Interviewer: The target is a PPM-type phosphatase domain-containing protein from Pirellulaceae, with this sequence: MTPRKLESGSFVRTAVGHFVGGDLAIVQPHNDYLFLALVDVLGHGPQAYSTALDLEEVILGWKDKFDILTLMKALHEHQKQGRGAVISLCTIETLSGDVRYVGIGNATCRTMGEHPHHLLTREGVVGHTLRTPSVERMTLDQHDILLLYSDGVSSHFEMEEPFQLFFDPLDQVTRRVVEQFGRDHDDASCIAVRYA

The starting design is an 82-residue minibinder: RVTFSPVKQVGPNIAVQLAIDRAGNVREAAVINLETGRVQESDPALFQDAFLVPPDGDDPDAAIIARRVGRDEVELTQVRVR

Co-folded model of the target and the binder:
Amino acid sequence: MTPRKLESGSFVRTAVGHFVGGDLAIVQPHNDYLFLALVDVLGHGPQAYSTALDLEEVILGWKDKFDILTLMKALHEHQKQGRGAVISLCTIETLSGDVRYVGIGNATCRTMGEHPHHLLTREGVVGHTLRTPSVERMTLDQHDILLLYSDGVSSHFEMEEPFQLFFDPLDQVTRRVVEQFGRDHDDASCIAVRYA
Amino acid sequence: RVTFSPVKQVGPNIAVQLAIDRAGNVREAAVINLETGRVQESDPALFQDAFLVPPDGDDPDAAIIARRVGRDEVELTQVRVR
């Protein structure tokens, strides 16, 4: 029996015409799970960029990334007098395919496969308005793909060639999603995970 | 402390890299010719509240930067390194 694997890829694009942006994608493997974070700092330019780097430092330095609800609350406290950001945090357990998701703002987290799901992102802004966050849960089937993307990517896109989504390298898939469906005026970012 | 941004290509032969501090201030700006490898320091204030406009000419060694200087006012600056 070949062990199950989580394959991943990500792509981040700065808004057209800007030199730096405030979107950030983190994919960090752990022994028993994969951790994902998608950060979209309010605004554009160097201030949004520096805020994104500050948030990255907090996230990467956080010890227990499996407890995404506690991490989200810590990020909220960190940003209380900052620019604010919309943030999505996700863990996927390697052996079971169990997904835990907390999203604040307007990112989209959904799965593709035999039984597609949509994981709810709650309205709000981390640092400003953090309504009662709760953990969304589902379990991936073998060969399912999880997509997590910022609002800079069209919320109603459909992949024309879903076969390619299941077989292509995920760095290529996420680049295609952002390039084909990303809005020019916004930073755009996408993370993809395949439960192989 | 400052962080150096990724190098951003802004014209056919021209790229920009910024050094940005933790407050989001641009402290240094480098304009790079990708064909010759030459690097010229530029005024970091040009990049603090700035965006790229489409090129108006066909000089591959130049780019046009628009900087907001008022509510309805932008200043255009050409940056060039050969």

Designer: All structures and effects on binding here are computed predictions, not measurements.

Interviewer: The binder's loop residue Leu52 rests against the target's Gly17 and Phe19, with a backbone hydrogen bond to Gly17. Does Leu52Ser reduce affinity?

Designer: No, predicted affinity increases, and this becomes the current lead. Serine keeps the backbone bond and the Phe19 contact, while its side chain bonds to Gly17's backbone. The binder's Lys8 and Leu18 also settle against Phe19, and Lys8 bonds to the target's Ala15 backbone. A small hydroxyl side chain probably suits this exposed loop backbone.

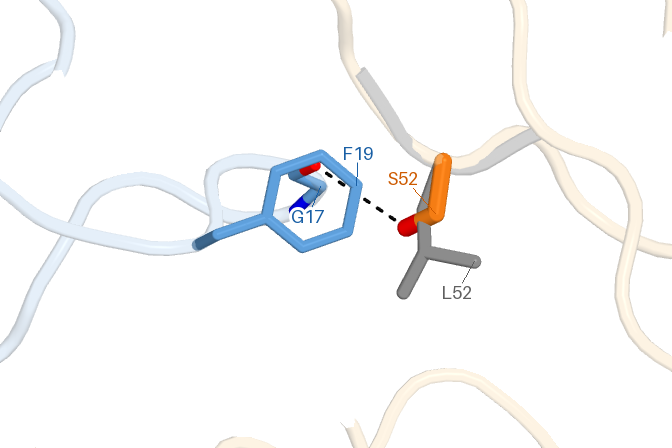
Leu52Ser, with the old side chain gray, the new one orange, and the target's Gly17 and Phe19 blue. Only one of the repeated predictions is pictured each time, with dashes for its possible hydrogen bonds; the text counts only contacts that most of the models share.

Interviewer: The binder's Val10 and Leu18, on strands, and Phe47, on the helix, all contact the target's Phe19. Is the Val10Pro, Leu18Ile, Phe47Trp variant a weaker or stronger partner?

Designer: Much weaker, the prediction suggests. Pro10 and Trp47 still meet Phe19, but Ile18 only grazes it, and the binder's Lys8 loses hydrogen bonds. Proline may distort its strand, or tryptophan may crowd the pocket around Phe19.

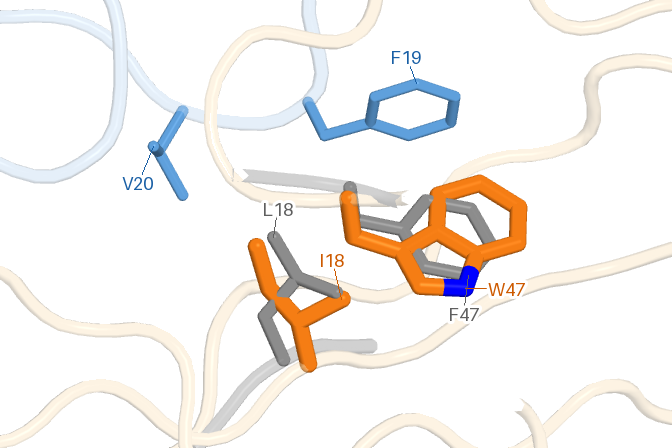
Phe47Trp and Leu18Ile beside the target's Phe19 and Val20.

Interviewer: The binder's loop residue Phe51 only brushes the target's Gly17, His18 and Phe19. Explain briefly how Phe51Arg changes binding.

Designer: It leaves predicted binding about as is, so it isn't kept. Arginine bonds to the target's Val16 backbone, but the binder's Ser52 loses its side-chain bond to Gly17, perhaps an even trade.

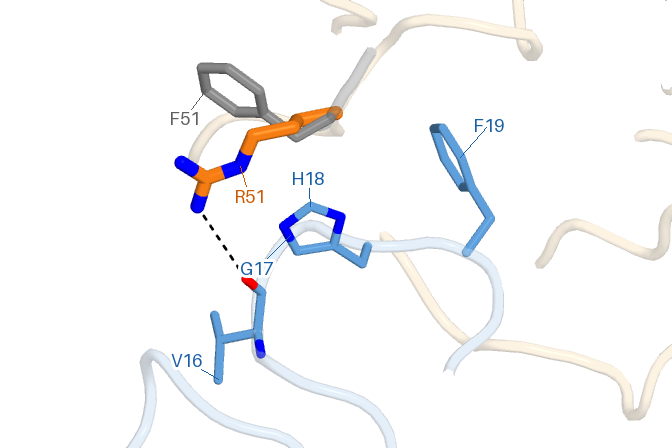
Phe51Arg beside the target's Val16, Gly17, His18 and Phe19.

Interviewer: Now Phe51Arg comes with Gly11Ala and Ala63Val, at strand positions without lasting target contact. Does this reduce affinity?

Designer: No, modelled affinity rises, and all three mutations carry forward. The same bond trade occurs, and the binder's Lys8 gains a bond to the target's Thr14 backbone. Since Phe51Arg alone is neutral, one or both strand mutations probably contribute, perhaps by steadying the sheet.

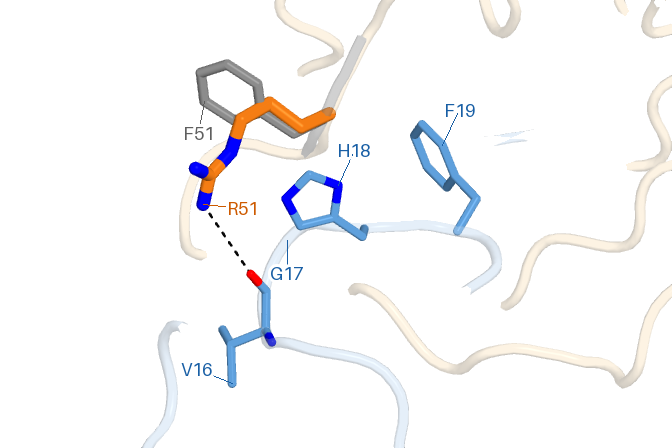
Phe51Arg with the target's loop from Val16 to Phe19.

Interviewer: The binder's strand residue Lys8 bonds to the backbone of the target's Thr14, Ala15 and His18 and lies against Phe19. Its Arg51 bonds to the target's Val16. Is the Lys8Ala, Arg51Ser variant weaker or stronger?

Designer: Apparently neither, by prediction, so the current lead stays. Those bonds disappear, but Ala8 still touches Phe19 and the binder's Ser52 regains its side-chain bond to the target's Gly17. The lost bonds may be worth little because water competes for them.

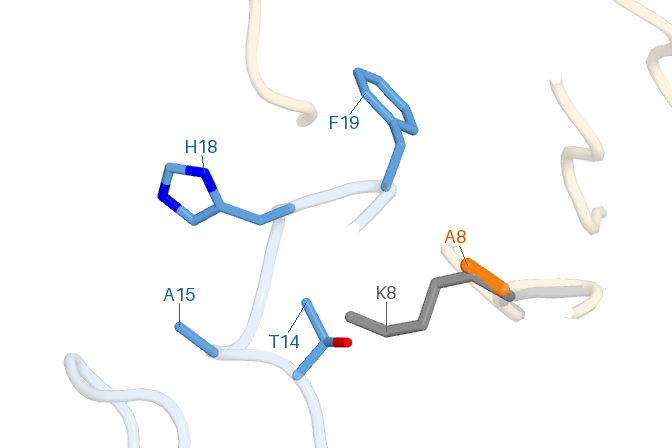
Lys8Ala beside the target's Thr14, Ala15, His18 and Phe19.

Interviewer: The binder's loop residue Val53 makes no consistent target contact. How does Val53Leu change binding?

Designer: It erodes predicted binding and is dropped. Leucine makes no consistent contact either, so the contacts don't explain the loss.

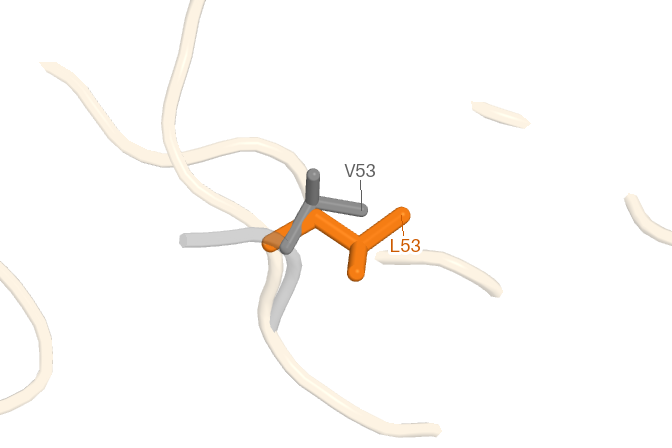
Val53Leu, with no target residue near enough to draw.

Interviewer: The binder's Arg22 forms salt bridges with the target's Asp54 and Glu57, and Gly24, in the same binder loop, skims the target's Pro46, Gln47 and Ser50. Its Phe47 and Arg51 meet the target's Phe19 and Val16, respectively. Do Arg22Gln, Gly24Ala, Phe47Asn and Arg51Gln reduce affinity?

Designer: Yes, expected affinity falls sharply, and no reliable bound arrangement emerges. Removing positive charge opposite the acidic residues and an aromatic ring beside Phe19 could both hurt, but their effects can't be separated.

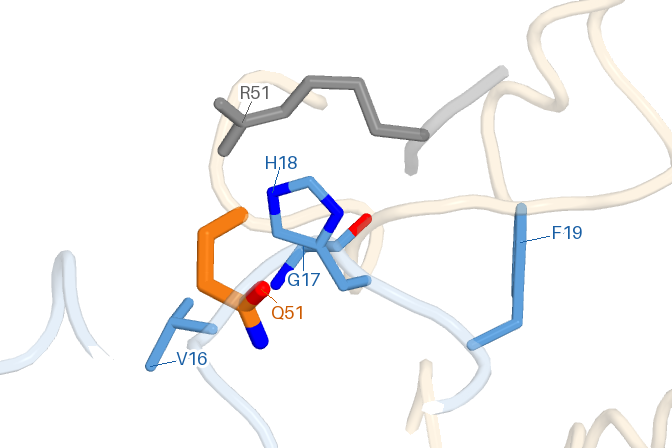
Arg51Gln laid onto the earlier design's pose, beside the target's Val16 to Phe19.

Interviewer: The binder's Lys8 bonds to the target's loop backbone, while its loop residue Ala50 grazes the target's Phe19. Is the Lys8Leu, Ala50Gly variant weaker or stronger?

Designer: Stronger, it appears from the prediction, and it becomes the current lead. Leu8 gives up the hydrogen bonds but stays against Phe19, and Gly50 makes only light contact. Leucine may give the ring a better hydrophobic cover, or glycine may relax the binder's loop.

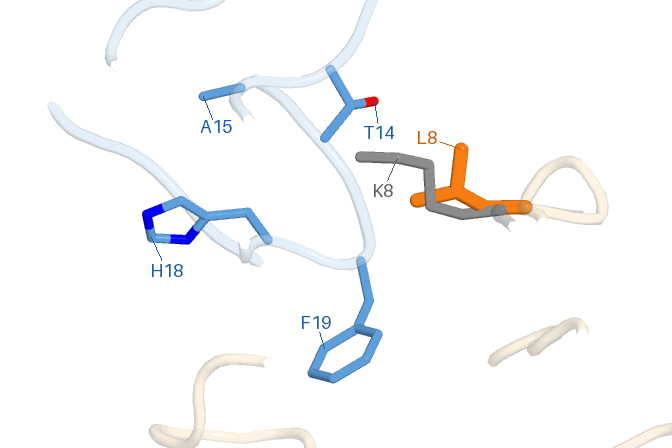
Lys8Leu beside the target's Thr14, Ala15, His18 and Phe19.

Interviewer: The binder's loop residue Ala23 lightly touches the target's Gln47 and Ser50, and its Phe47 sits against the target's Phe19. What do Ala23Thr and Phe47Trp do to binding?

Designer: They erode computed binding severely, although both new residues keep similar contacts. Those contacts offer no clear explanation. Both trials containing Trp47 fare badly, which hints that it is too bulky, though neither isolates it.

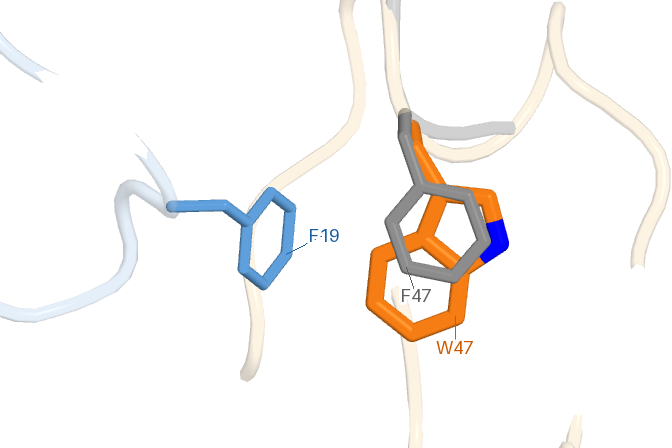
Phe47Trp beside the target's Phe19.

Interviewer: Glu35 lies in a binder loop without stable target contact. Does Glu35Ala reduce affinity?

Designer: No, predicted affinity seems steady, and the current lead is unchanged. Alanine doesn't engage the target either, so this side chain probably matters little.

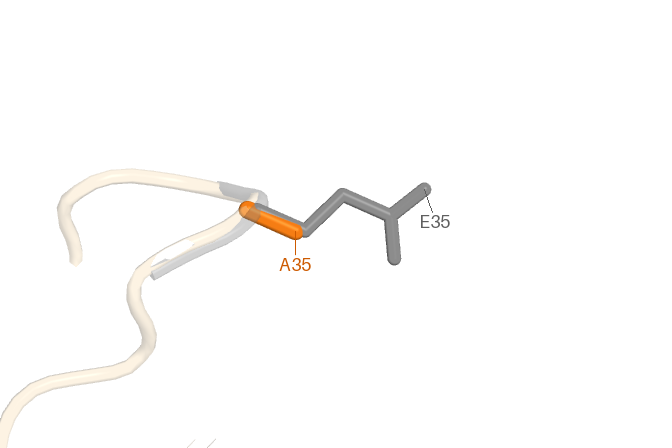
Glu35Ala, with no target residue close enough to show.

Interviewer: On one binder strand, Leu18 grazes the target's Phe19 and Val20, and Ile20 nestles against the target's Val20, Pro46 and Tyr49. The binder's Ala23 makes only glancing contact. Is the Leu18Ala, Ile20Gln, Ala23Ile variant weaker or stronger?

Designer: Far weaker in the prediction, with no convincing placement on the target. Shrinking Leu18 and making position 20 polar plausibly strips away needed hydrophobic surface.

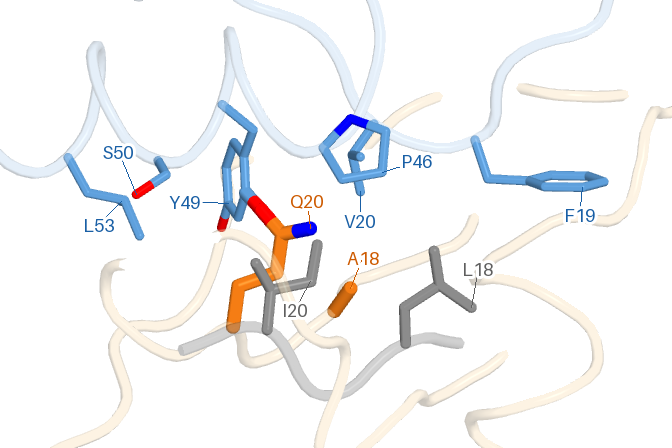
Ile20Gln and Leu18Ala with the target's Phe19, Val20, Pro46, Tyr49, Ser50 and Leu53.

Interviewer: The binder's Leu8 and Phe47 touch the target's Phe19. Its Ala23 skims the target's Ser50, to which its Gly24 backbone now bonds. How do Leu8Ala, Ala23Ser, Gly24Gln and Phe47Arg change binding?

Designer: They greatly erode predicted binding, leaving the new contacts uncertain. Ala8 is tolerated in an earlier trial, so suspicion falls more on a charge beside Phe19 or added bulk at position 24.

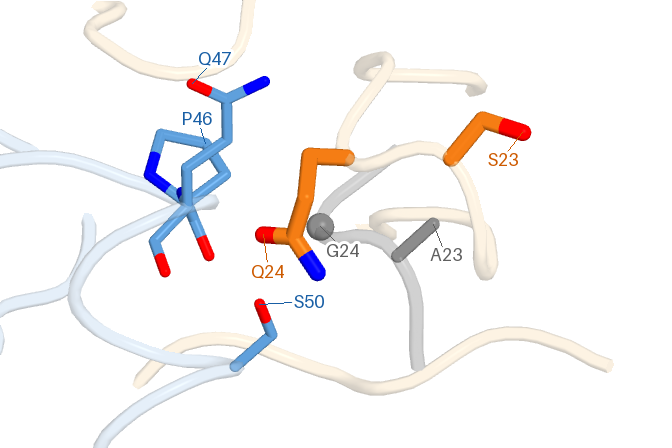
Gly24Gln and Ala23Ser laid onto the earlier design's pose, near the target's Pro46, Gln47 and Ser50.

Interviewer: The binder's Ile20 spans the target's Val20, Pro46 and Tyr49, and its Ser52 bonds to the target's Gly17. On the binder's helix, Pro44 has no regular contact and Gln48 brushes Pro46. Do Ile20Val, Pro44Leu, Gln48Asp and Ser52Leu reduce affinity?

Designer: Yes, modelled affinity drops steeply. The shorter valine retains only Tyr49, which the binder's Pro6 no longer rests on. That thinner packing may be responsible, along with reversing the favorable Leu52Ser mutation.

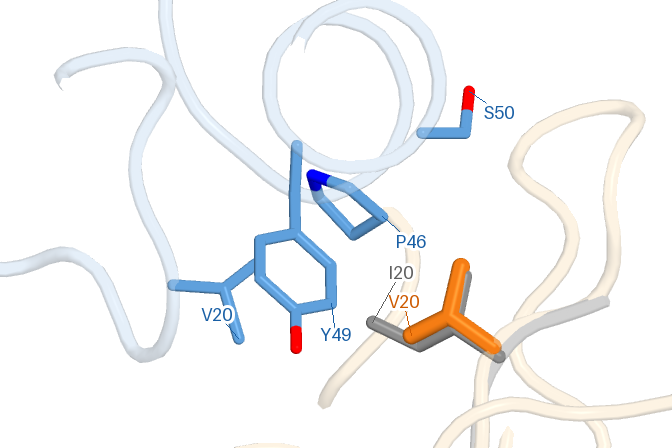
Ile20Val beside the target's Val20, Pro46, Tyr49 and Ser50.

Interviewer: The binder's Leu8 and Ser52 both touch the target's Phe19, and Ser52 pairs backbones with the target's Gly17. Is the Leu8Ile, Ser52Asn variant weaker or stronger?

Designer: Weaker, according to the prediction. Those contacts persist and Asn52 also leans on Gly17, so the cause is unclear. Asparagine, like leucine, may fit less well than the smaller serine.

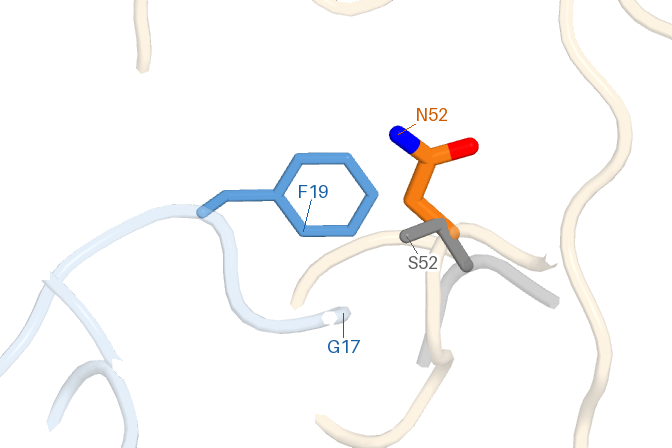
Ser52Asn beside the target's Gly17 and Phe19.

Interviewer: The binder's strand residue Val16 presses against the target's Phe19, which its Leu18 just reaches. Explain how Val16Tyr and Leu18Glu change binding.

Designer: They erode expected binding heavily, and no dependable complex is predicted. Tyrosine may fill the space Phe19 needs, while glutamate would bring charge into hydrophobic surroundings.

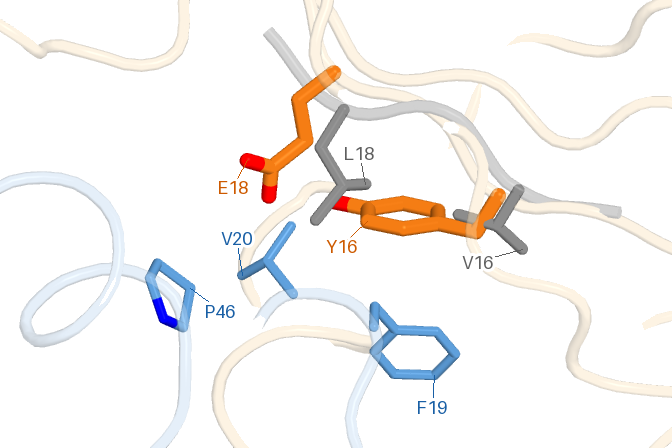
Val16Tyr and Leu18Glu laid onto the earlier design's pose, near the target's Phe19, Val20 and Pro46.

Interviewer: In the current lead, Gly24, Phe47 and Arg51 contact the target's Ser50, Phe19 and His18, respectively. Do Gly24Glu, Phe47Tyr and Arg51Lys reduce affinity?

Designer: Yes, predicted affinity decreases greatly. Glu24 lies against the target's Gln47 and Ser50 without glycine's backbone bond, Tyr47 still meets Phe19, and Lys51 only skims the target's loop. Possible costs include burying tyrosine's hydroxyl and putting glutamate near an acidic helix.

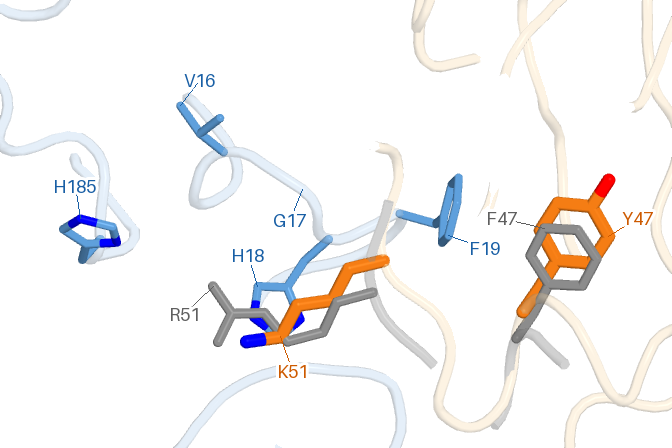
Arg51Lys and Phe47Tyr with the target's Val16 to Phe19 and His185.

Interviewer: The binder's Pro6 and Ile20 touch the target's Tyr49, while its Leu8 and Arg51 touch the target's Phe19 and His18. Is the Pro6Met, Leu8Met, Ile20Met, Arg51Lys variant weaker or stronger?

Designer: Much weaker, as computed, with no trustworthy binding geometry. Flexible methionines may not reproduce the shapes they replace, suggesting that hydrophobicity alone is insufficient, though Lys51 could also contribute.

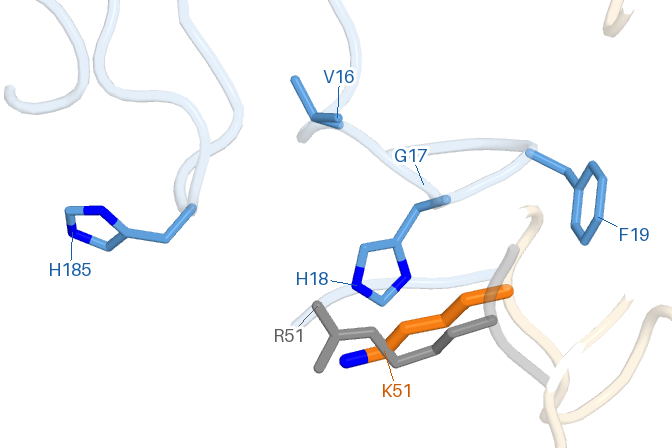
Arg51Lys with the target's Val16 to Phe19 and His185.

Interviewer: On the binder's strands, Phe4 grazes the target's Tyr49 and Ile65 contacts the target's Phe19. Its strand residue Arg67 and loop residue Glu73 lack lasting contacts. How do Phe4Arg, Ile65Val, Arg67Asn and Glu73Asp change binding?

Designer: They boost predicted binding, and all are kept. Their own contacts hardly change, but the binder's Ser5 now meets Tyr49, and its Asp21 and Arg22 backbones bond to the target's Ser50. The binder may sit more snugly, though no single mutation can be credited.

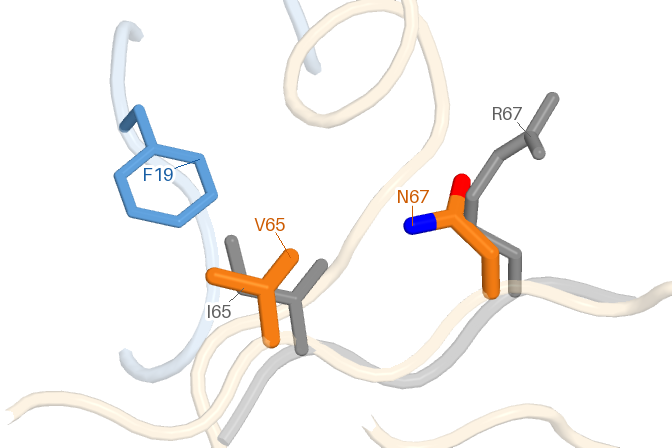
Ile65Val and Arg67Asn with the target's Phe19.

Interviewer: Which design is best overall?

Designer: That last variant, which is predicted to bind far better than the start, with a confidently modelled interface. It carries Phe4Arg, Lys8Leu, Gly11Ala, Ala50Gly, Phe51Arg, Leu52Ser, Ala63Val, Ile65Val, Arg67Asn and Glu73Asp.

Its sequence is: RVTRSPVLQVAPNIAVQLAIDRAGNVREAAVINLETGRVQESDPALFQDGRSVPPDGDDPDAVIVANRVGRDDVELTQVRVR

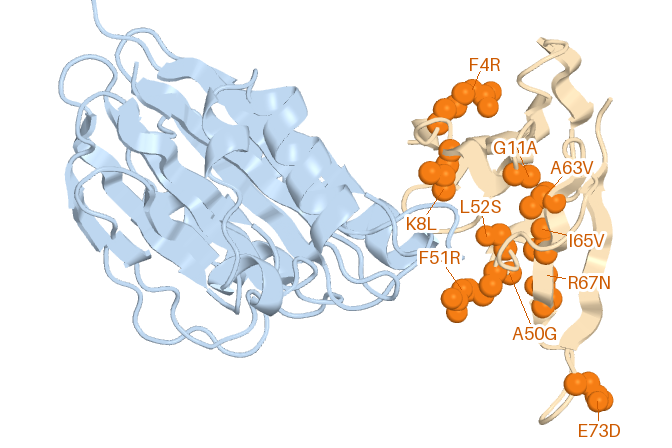
The final complex, with the target pale blue, the binder pale orange, and side chains that differ from the start as orange spheres.

Interviewer: What does this target want from a binder?

Designer: The predictions favor a fitted hydrophobic pocket for the target's Phe19, lined by the binder's Leu8, Val10, Val16, Phe47 and Val65. Beside it, they favor a small serine at binder position 52, pairing backbones with the target's Gly17. The binder's Arg51 also bonds to this loop, though it brings no gain alone.

Along the target's helix, the best design covers Pro46, Tyr49 and Leu53 using its own Thr3, Pro6, Ile20 and Val26. Its backbone bonds to the target's Ser50, and its Arg1 and Arg22 supply positive charge opposite the target's Asp54 and Glu57.

The predictions disfavor replacing the binder's Phe47 or Ile20, enlarging its Val16, Gly24 or Ser52, and shrinking or charging its Leu18. Most of those warnings come from combined mutations, so they are tentative. Together they favor snug nonpolar side chains around the target's Phe19 and Tyr49, without extra bulk or buried charge.